The target is the RNA polymerase sigma-70 region 2 domain-containing protein from Streptomyces.

Target sequence: MELSLRPRIRAGDPQAFACLFEDHAHAVYGHAVQLTEDRSTAEDVVSLTFLEAWRLRELLPDAEVSDDAGDGLRAWLFGIATNVLRNTRRSARRHRAALGVAL

Starting nanobody, numbered sequentially: QVQLVESGGGLVQAGGSLRLSCAASGRTENIFLYGWFRQAPGKEREFVAVVFVSSGGTDYAHSVKGRFTISRDNAKNTVYLQMNSLKPEDTAVYYCAVFVFRSAGKLHLYWGQGTQVTVSS

This is the structural model for those sequences.
């Protein structure tokens, strides 16, 4: 019996996760580059996004019949990426501010 | 063509520790992540631990969190699994895995041959 991609991702199937990455990593990267204009930061955002997707895999939403735009997985990943990007920018600012205050 | 060689498995009493190693050789450029998986007799292979190369971030299965630690030596393309407070339930063949970027954005998954860990009561 064939399992759909989502249950296999939730179960931690590494091949299913590779498919998730291959299908969506390019779009996540493009999103990050548009917002940061720093390719090194965008690569870190992609890596952190897929790390968080791995951590959150058991919370992956079920597909719905009316799953418009054809890819609720991409929307889920973009939500994660947006939070990662915001937190990355705040951490960098806090780190520089903390070092500046110390000296 | 990536070859993975696991070592460090063996027989240990409950409460003991083991450190597994996995050395990657061959075309090891562009490794995306290292992982450890395990398979007990009659069970499906299950996730144990992962480390992402670019971010250095890690994740663990709930059953091993706090007891196992994944780490890597960047210079040697080697990943480790430090296993503490071992339980009979940890008895399994432990497999090293890597995801490697290939052309056109494809990931290839490579597996080692596995190393047996047996935890006696």
């Amino acid at each position: 019996m064939e399992l759909s991609l989502r249950p296999r991702i939730r179960a931690g199937d590494p091949q299913a996760f590779a498919c998730l990455f291959e299908d969506h990593a390019h779009a996540v990267y493009g999103h990050a580059v548009q917002l940061t204009e720093d390719r090194s930061t965008a690569e870190d955002v992609v890596s952190l996004t897929f790390l968080e997707a791995w951590r959150l895999r058991e919370l992956l939403p079920d597909a719905e019949v009316s799953d418009d735009a054809g890819d609720g997985l991409r929307a889920w990943l973009f939500g994660i990426a947006t939070n990662v990007l915001r937190n990355t920018r705040r951490s960098a600012r806090r780190h520089r501010a903390a070092l500046g205050v110390a000296l | 063509q990536v070859q993975l060689v696991e070592s460090g498995g063996g027989l240990v009493q409950a409460g003991g520790s083991l450190r597994l190693s996995c050395a990657a050789s061959g075309r090891t450029e562009n490794i995306f992540l290292y992982g450890w998986f395990r398979q007990a007799p009659g069970k499906e292979r299950e996730f144990v631990a992962v480390v992402f190369v670019s971010s250095g971030g890690t994740d663990y299965a709930h059953s091993v969190k706090g007891r196992f630690t994944i780490s890597r030596d960047n210079a040697k393309n080697t990943v480790y699994l430090q296993m503490n407070s071992l339980k009979p339930e940890d008895t399994a063949v432990y497999y090293c895995a890597v995801f490697v970027f290939r052309s056109a954005g494809k990931l290839h998954l490579y597996w080692g041959q596995g190393t047996q860990v047996t935890v006696s009561s």

All structures and binding outcomes here are computer predictions rather than measurements.

The first candidate is p.Gly57Ala in the binder's CDR2, where glycine only grazes target Leu51. For this variant, we'd expect weaker binding than for the starting design, which remains the reference. Alanine rests against Leu51, but binder Phe52 loses target Trp54, and binder Lys106 and Leu107 lose target Glu22. The added methyl group may shift how the nanobody sits.

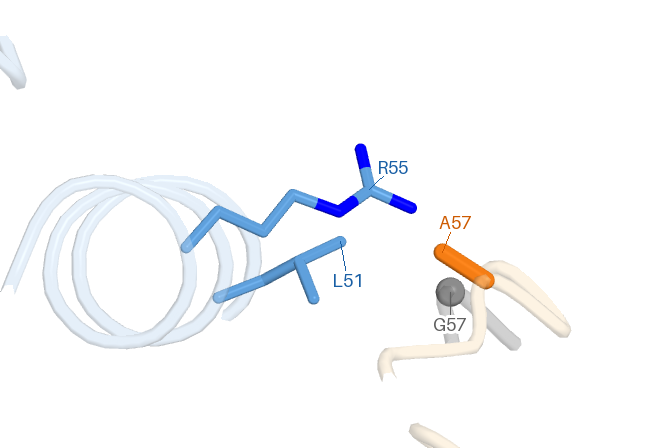
The p.Gly57Ala change, with the old side chain in gray, the new in orange, and target Leu51 and Arg55 in blue. Here and below, any dashes link polar atoms that lie close in one sampled model; the text follows the consensus of the predictions, so the two can differ.

Next is p.Gly105Phe in CDR3, where glycine brushes target Glu22. The predicted verdict is improved binding, and this becomes the reference. The new ring lies against target Ala25, His26 and Tyr29, probably burying helix surface that glycine cannot reach.

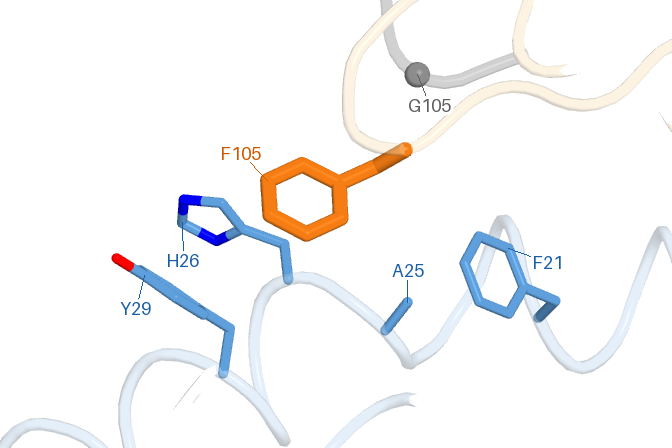
The p.Gly105Phe change with target Phe21, Ala25, His26 and Tyr29.

In CDR1, p.Leu33Met replaces a leucine with no stable target contact. So, this variant versus the reference: it is predicted to bind tighter, and the change is kept. Methionine makes no lasting contact at this stage either, so the contacts do not explain the gain.

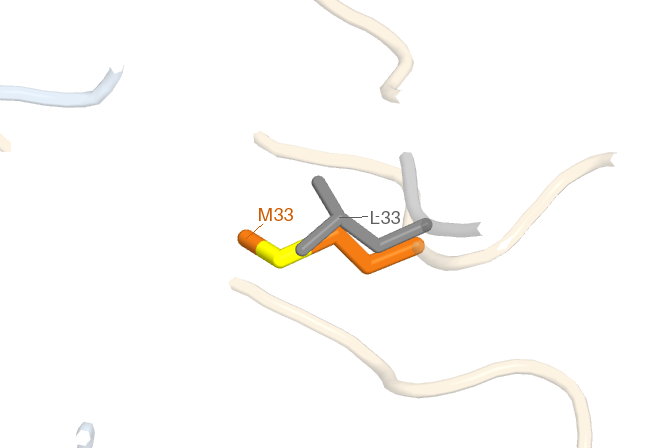
The p.Leu33Met change, with no target residue near enough to draw.

The change p.Val50Leu lengthens a CDR2 side chain that sits against target Trp54. We'd expect binding on par with the reference's, so valine stays. Leucine meets the same tryptophan, and its extra carbon apparently adds nothing useful.

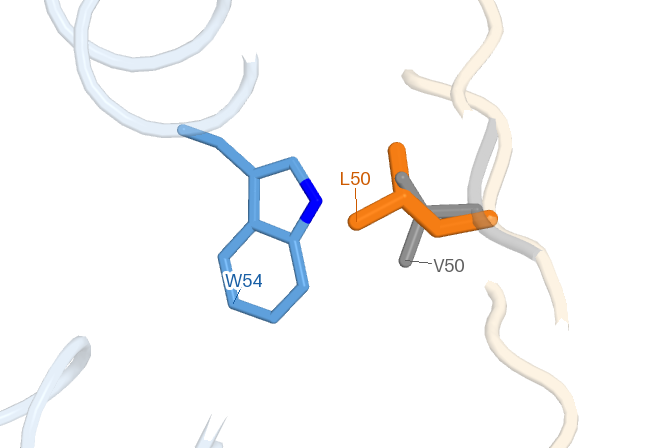
The p.Val50Leu change with target Trp54.

With p.Leu109Asp, an acid replaces a CDR3 leucine that rests on target Pro14 and Gln15. The computed verdict is unchanged binding, and the reference stands. Aspartate hydrogen-bonds to Gln15, while binder Phe52 picks up target Phe17 and binder Phe99 reaches Gln15. These gains may offset the lost leucine packing.

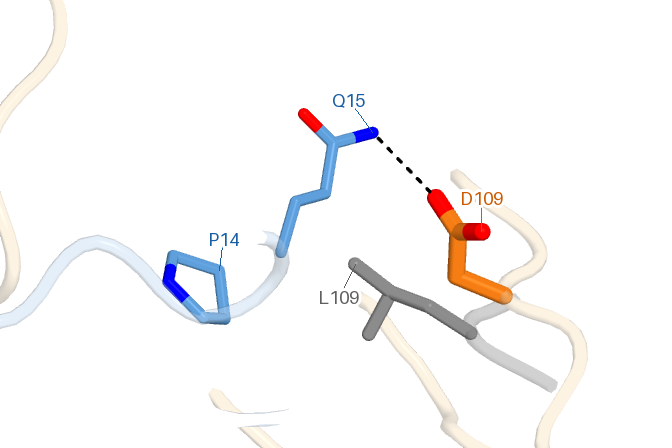
The p.Leu109Asp change with target Pro14 and Gln15.

Candidate p.Phe32Glu alters a CDR1 ring that, in the current reference, contacts target Phe50. Variant versus reference: they are predicted to bind about equally, so phenylalanine stays. Glutamate lies against target Leu51, and the interface rearranges. Binder Phe37 and Phe99 gain target Trp54, and binder Phe52 gains target Arg55, while binder Asp59 lets go of Trp54 and Phe99 leaves target Ala18. A level outcome can thus conceal a different fit.

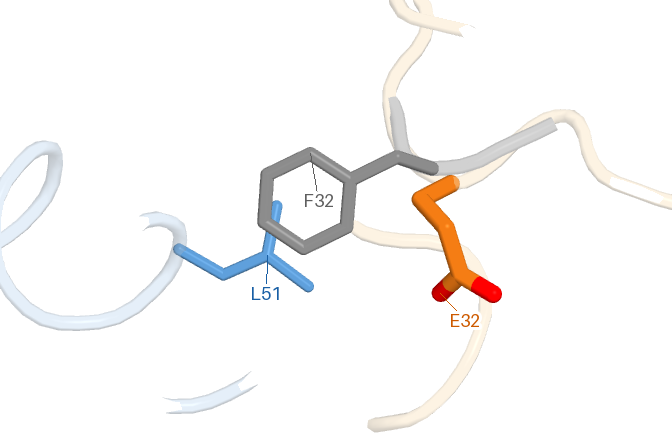
The p.Phe32Glu change with target Leu51, the old binder overlaid on the new pose.

Back in CDR3, p.Ala104Ile enlarges an alanine that only skims target Phe21. For this variant, we'd expect stronger binding, and it becomes the reference. Isoleucine reaches target Tyr29 and Glu43. Its branched hydrocarbon plausibly extends the patch that neighboring binder Phe105 already covers.

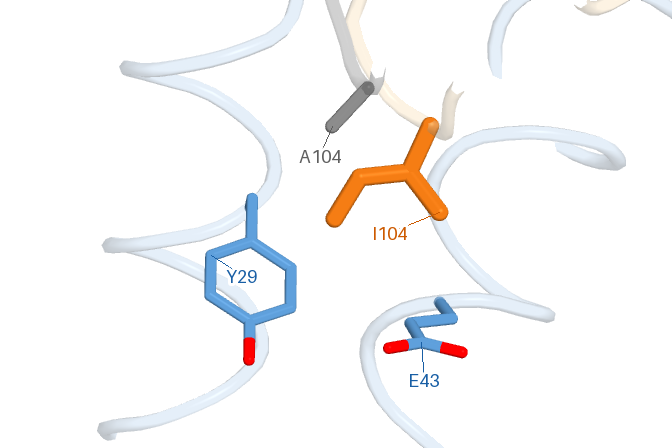
The p.Ala104Ile change with target Tyr29 and Glu43.

The change p.Phe52Ile concerns a CDR2 ring that lies across target Leu51, Trp54 and Arg55. The predicted verdict is greatly reduced binding, and the change is dropped. Isoleucine holds only Leu51. Hydrophobic character alone seems insufficient, perhaps because it takes a broad, flat ring to span this stretch of helix.

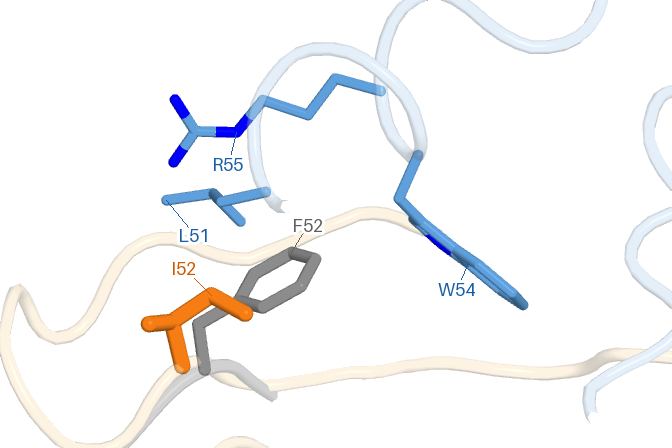
The p.Phe52Ile change with target Leu51, Trp54 and Arg55.

Candidate p.Phe99Leu replaces a CDR3 ring in contact with target Pro14, Phe17 and Ala18. So, against the reference, the variant is modelled as binding tighter, and it takes over. Leucine only grazes those same residues, so added contact cannot explain the result. One possibility is that the smaller side chain relieves crowding.

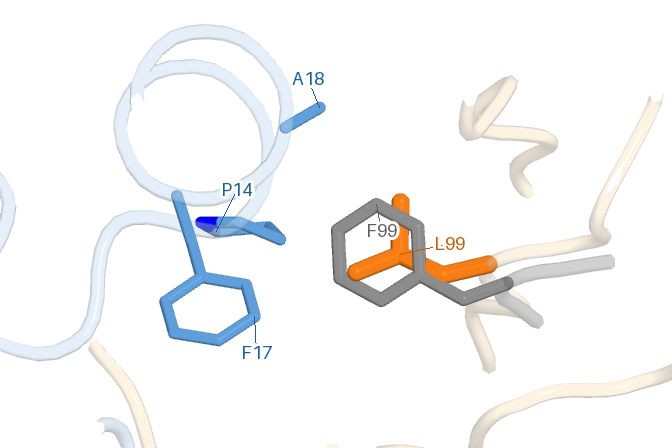
The p.Phe99Leu change with target Pro14, Phe17 and Ala18.

In p.Lys106Arg, the original CDR3 lysine lightly touches target Phe21 and Glu22. We'd expect this variant to match the reference in binding, and lysine stays. Arginine settles against Glu22 and forms a salt bridge with it. Such charge pairs often repay little more than the cost of shedding water, which may be the case here.

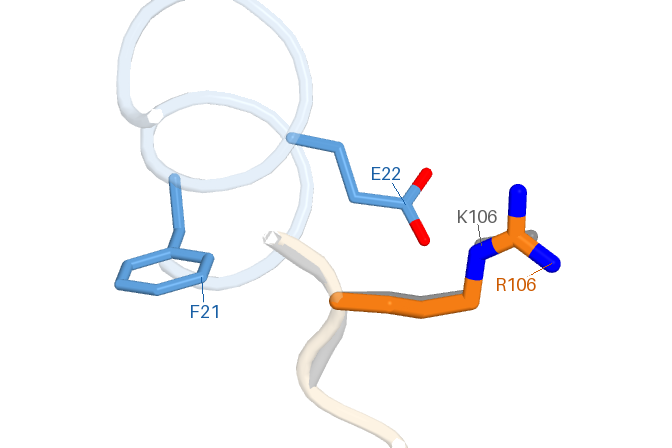
The p.Lys106Arg change with target Phe21 and Glu22.

Now p.Val50Leu is applied to a reference carrying Ile104 and Leu99, with the binder's valine still against target Trp54. The computed verdict is reduced binding, so valine stays. Leucine keeps Trp54 and binder Leu107 gains target Ala18, but binder Phe32 loses target Phe50 and Leu51. Binder Met33, which by now touches Trp54, loses that contact too. Since this change was neutral earlier, tolerance for extra bulk seems to depend on the rest of the binder.

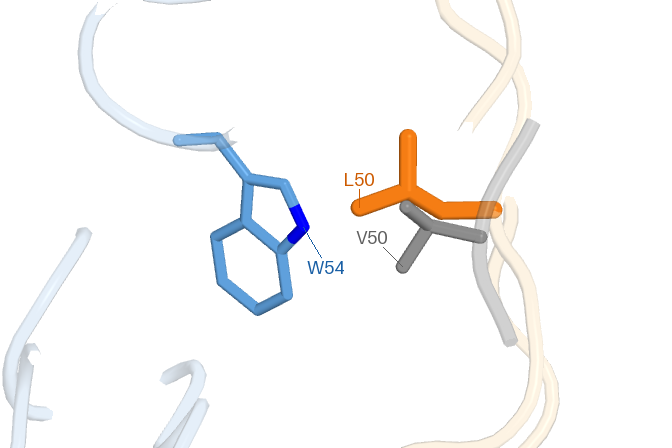
The p.Val50Leu change in this reference, with target Trp54.

At the same position, p.Val50Trp puts an indole in place of the valine beside target Trp54. Variant versus reference: the variant is predicted to bind far more weakly, and is set aside. The new tryptophan touches target Pro14 as well as Trp54. Despite the added contact, it is probably too large for a site where even leucine can be a burden.

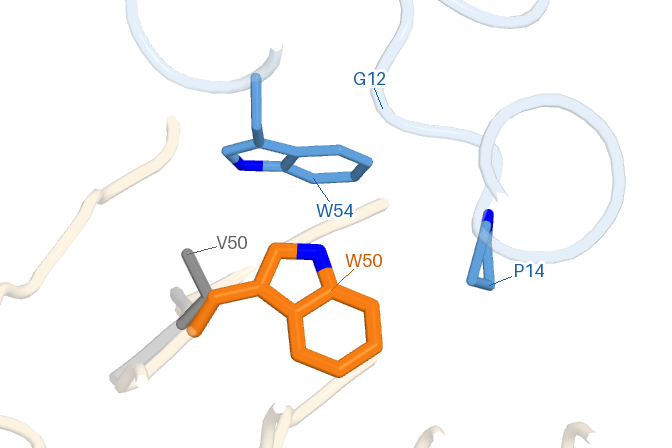
The p.Val50Trp change with target Gly12, Pro14 and Trp54.

Candidate p.Glu29Ser removes a CDR1 charge that has no regular partner on the target. We'd expect binding much like the reference's, and the change is not kept. Serine also finds no partner, although binder Leu107 gains target Ala18. This position probably contributes little.

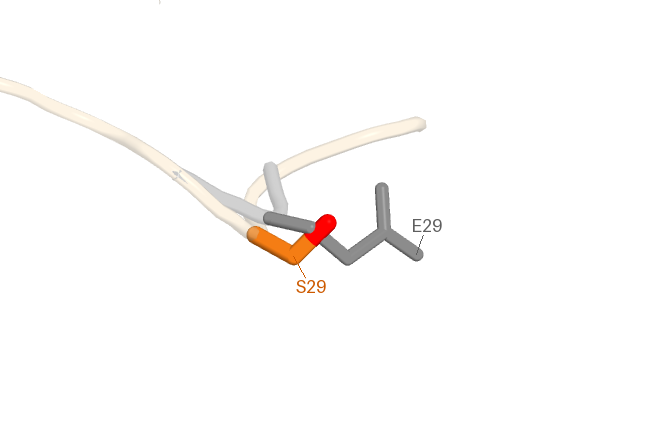
The p.Glu29Ser change, with no target residue near enough to draw.

The change p.Leu107Met swaps a CDR3 leucine that leans on target Phe21. The predicted verdict is unchanged binding, so leucine stays. Methionine keeps Phe21, adds target Phe17 and makes a backbone hydrogen bond to target Glu22. The cost of ordering a more flexible chain may cancel these additions.

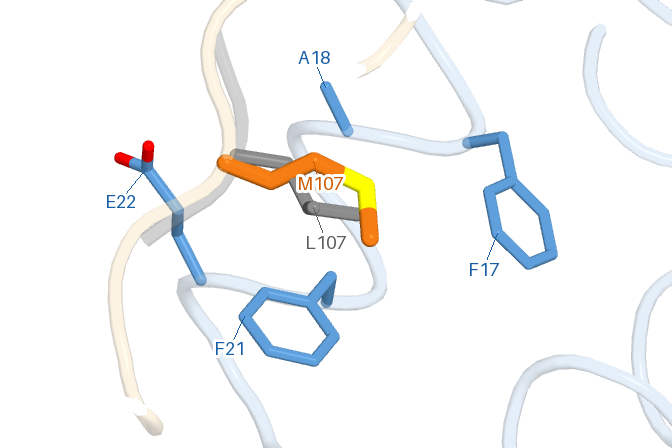
The p.Leu107Met change with target Phe17, Ala18, Phe21 and Glu22.

Nearby, p.Phe101Met replaces a CDR3 ring that also meets target Phe21. So, variant versus reference: modelled binding is about the same, and the reference holds. Methionine preserves that contact, while binder Phe32, Leu99 and Leu107 gain target Ser47, Phe17 and Ala18, respectively. Nonpolar bulk appears to serve here with or without a ring.

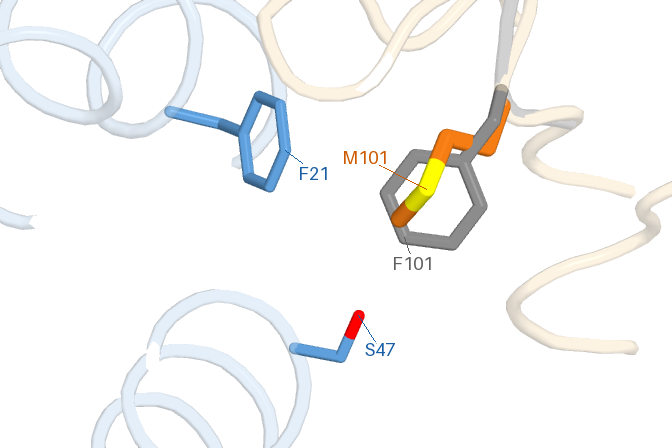
The p.Phe101Met change with target Phe21 and Ser47.

With p.Lys106Leu, we return to the binder lysine that brushes target Phe21 and Glu22. Expected binding is on par with the reference's, and lysine stays. Leucine lies against Glu22 with no charge to pair. As lysine, arginine and leucine fare alike, positive charge seems dispensable here.

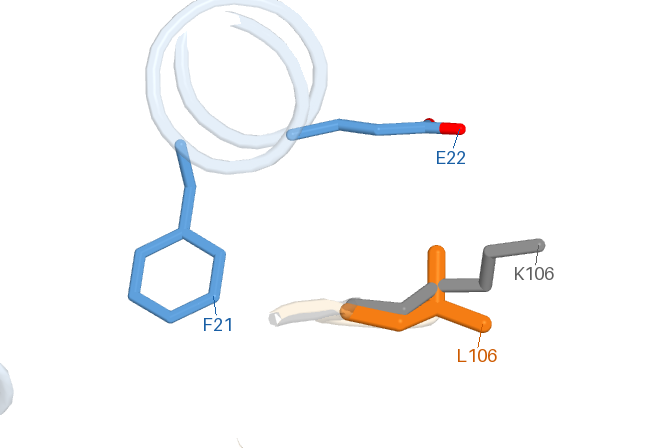
The p.Lys106Leu change with target Phe21 and Glu22.

In CDR2, p.Thr58Arg replaces a threonine in marginal contact with target Arg55. The computed verdict is unchanged binding, and threonine is retained. The new arginine has no stable target contact and may simply point into solvent.

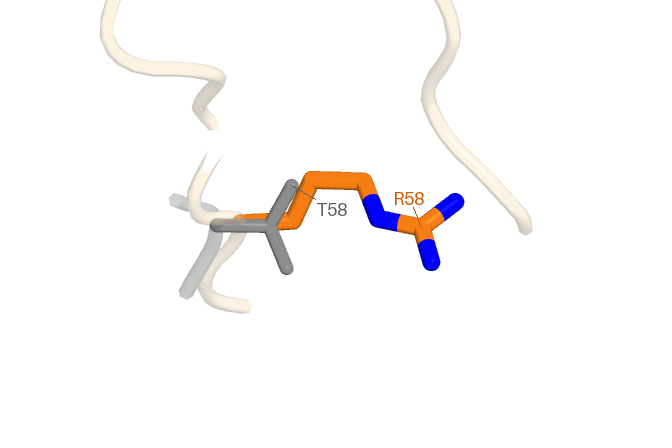
The p.Thr58Arg change, with no target residue near enough to draw.

Candidate p.Asp59Thr alters a CDR2 aspartate that rests on target Trp54, hydrogen-bonds to it and forms a salt bridge with target Arg57. Set against the reference, the variant is predicted to bind about equally, so aspartate stays. Threonine keeps the packing and hydrogen bond but loses the salt bridge, suggesting that the charge pair adds little.

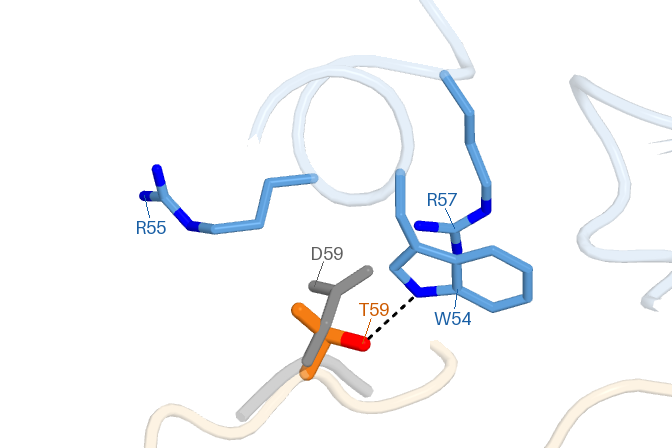
The p.Asp59Thr change with target Trp54, Arg55 and Arg57.

The change p.Phe52Asp puts an acid in place of the binder ring that spans target Leu51, Trp54 and Arg55. For this variant, we'd expect weaker binding, and the reference stands. Aspartate retains only Leu51. Binder Phe32 trades target Phe17 and Leu51 for Ser47, binder Phe47 loses target Gly12, and binder Phe37 and Asp59 gain Trp54 and Arg55, respectively. As with isoleucine, losing the ring is the likely cause, though the new contacts may soften the penalty here.

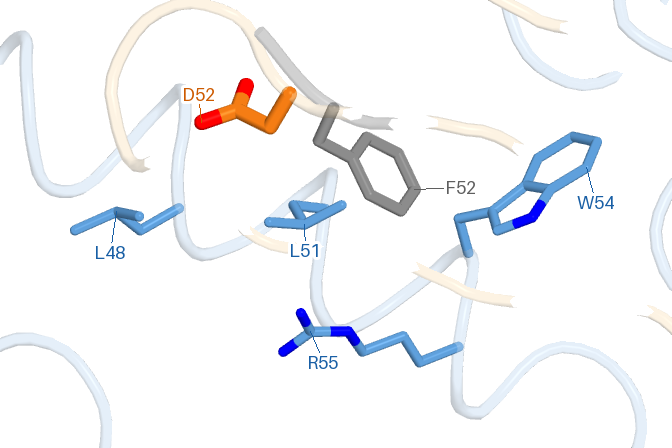
The p.Phe52Asp change with target Leu48, Leu51, Trp54 and Arg55.

The best design overall combines p.Leu33Met, p.Phe99Leu, p.Ala104Ile and p.Gly105Phe. It is predicted to bind far better than the starting nanobody, and its interface is modelled with confidence.

Final sequence: QVQLVESGGGLVQAGGSLRLSCAASGRTENIFMYGWFRQAPGKEREFVAVVFVSSGGTDYAHSVKGRFTISRDNAKNTVYLQMNSLKPEDTAVYYCAVLVFRSIFKLHLYWGQGTQVTVSS

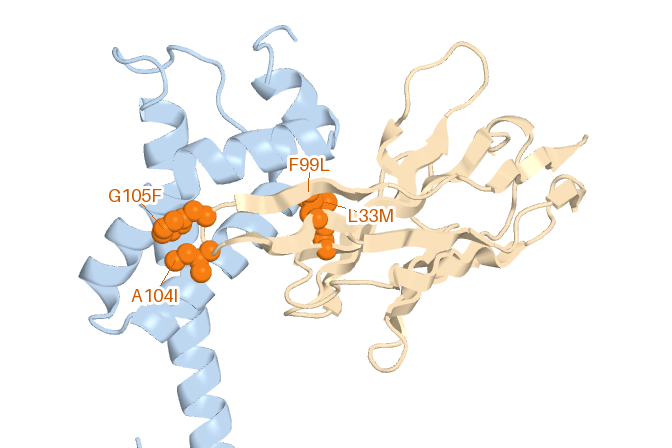
The final complex, with the target in pale blue, the binder in pale orange and the changed side chains as orange spheres.

For this target, the predictions favor a largely nonpolar surface fitted to its helices. Target Trp54 is central, surrounded by binder Met33, Phe47, Val50, Phe52 and Asp59. Here the binder does best with an aromatic ring at 52, compact valine at 50 and methionine at 33, while either aspartate or threonine supplies the hydrogen bond at 59. Binder Phe37, Leu109 and Trp111 cover target Pro14.

In CDR3, the predictions favor sizable hydrophobic side chains at 104 and 105, reaching target Tyr29, and leucine over phenylalanine at 99. Binder positions 101 and 107 meet target Phe21 about equally well with each nonpolar residue tried. Salt bridges to target Glu22 or Arg57 make little predicted difference. The changes to avoid in the binder are removing the ring at 52, adding bulk at 50 and replacing Gly57 with alanine.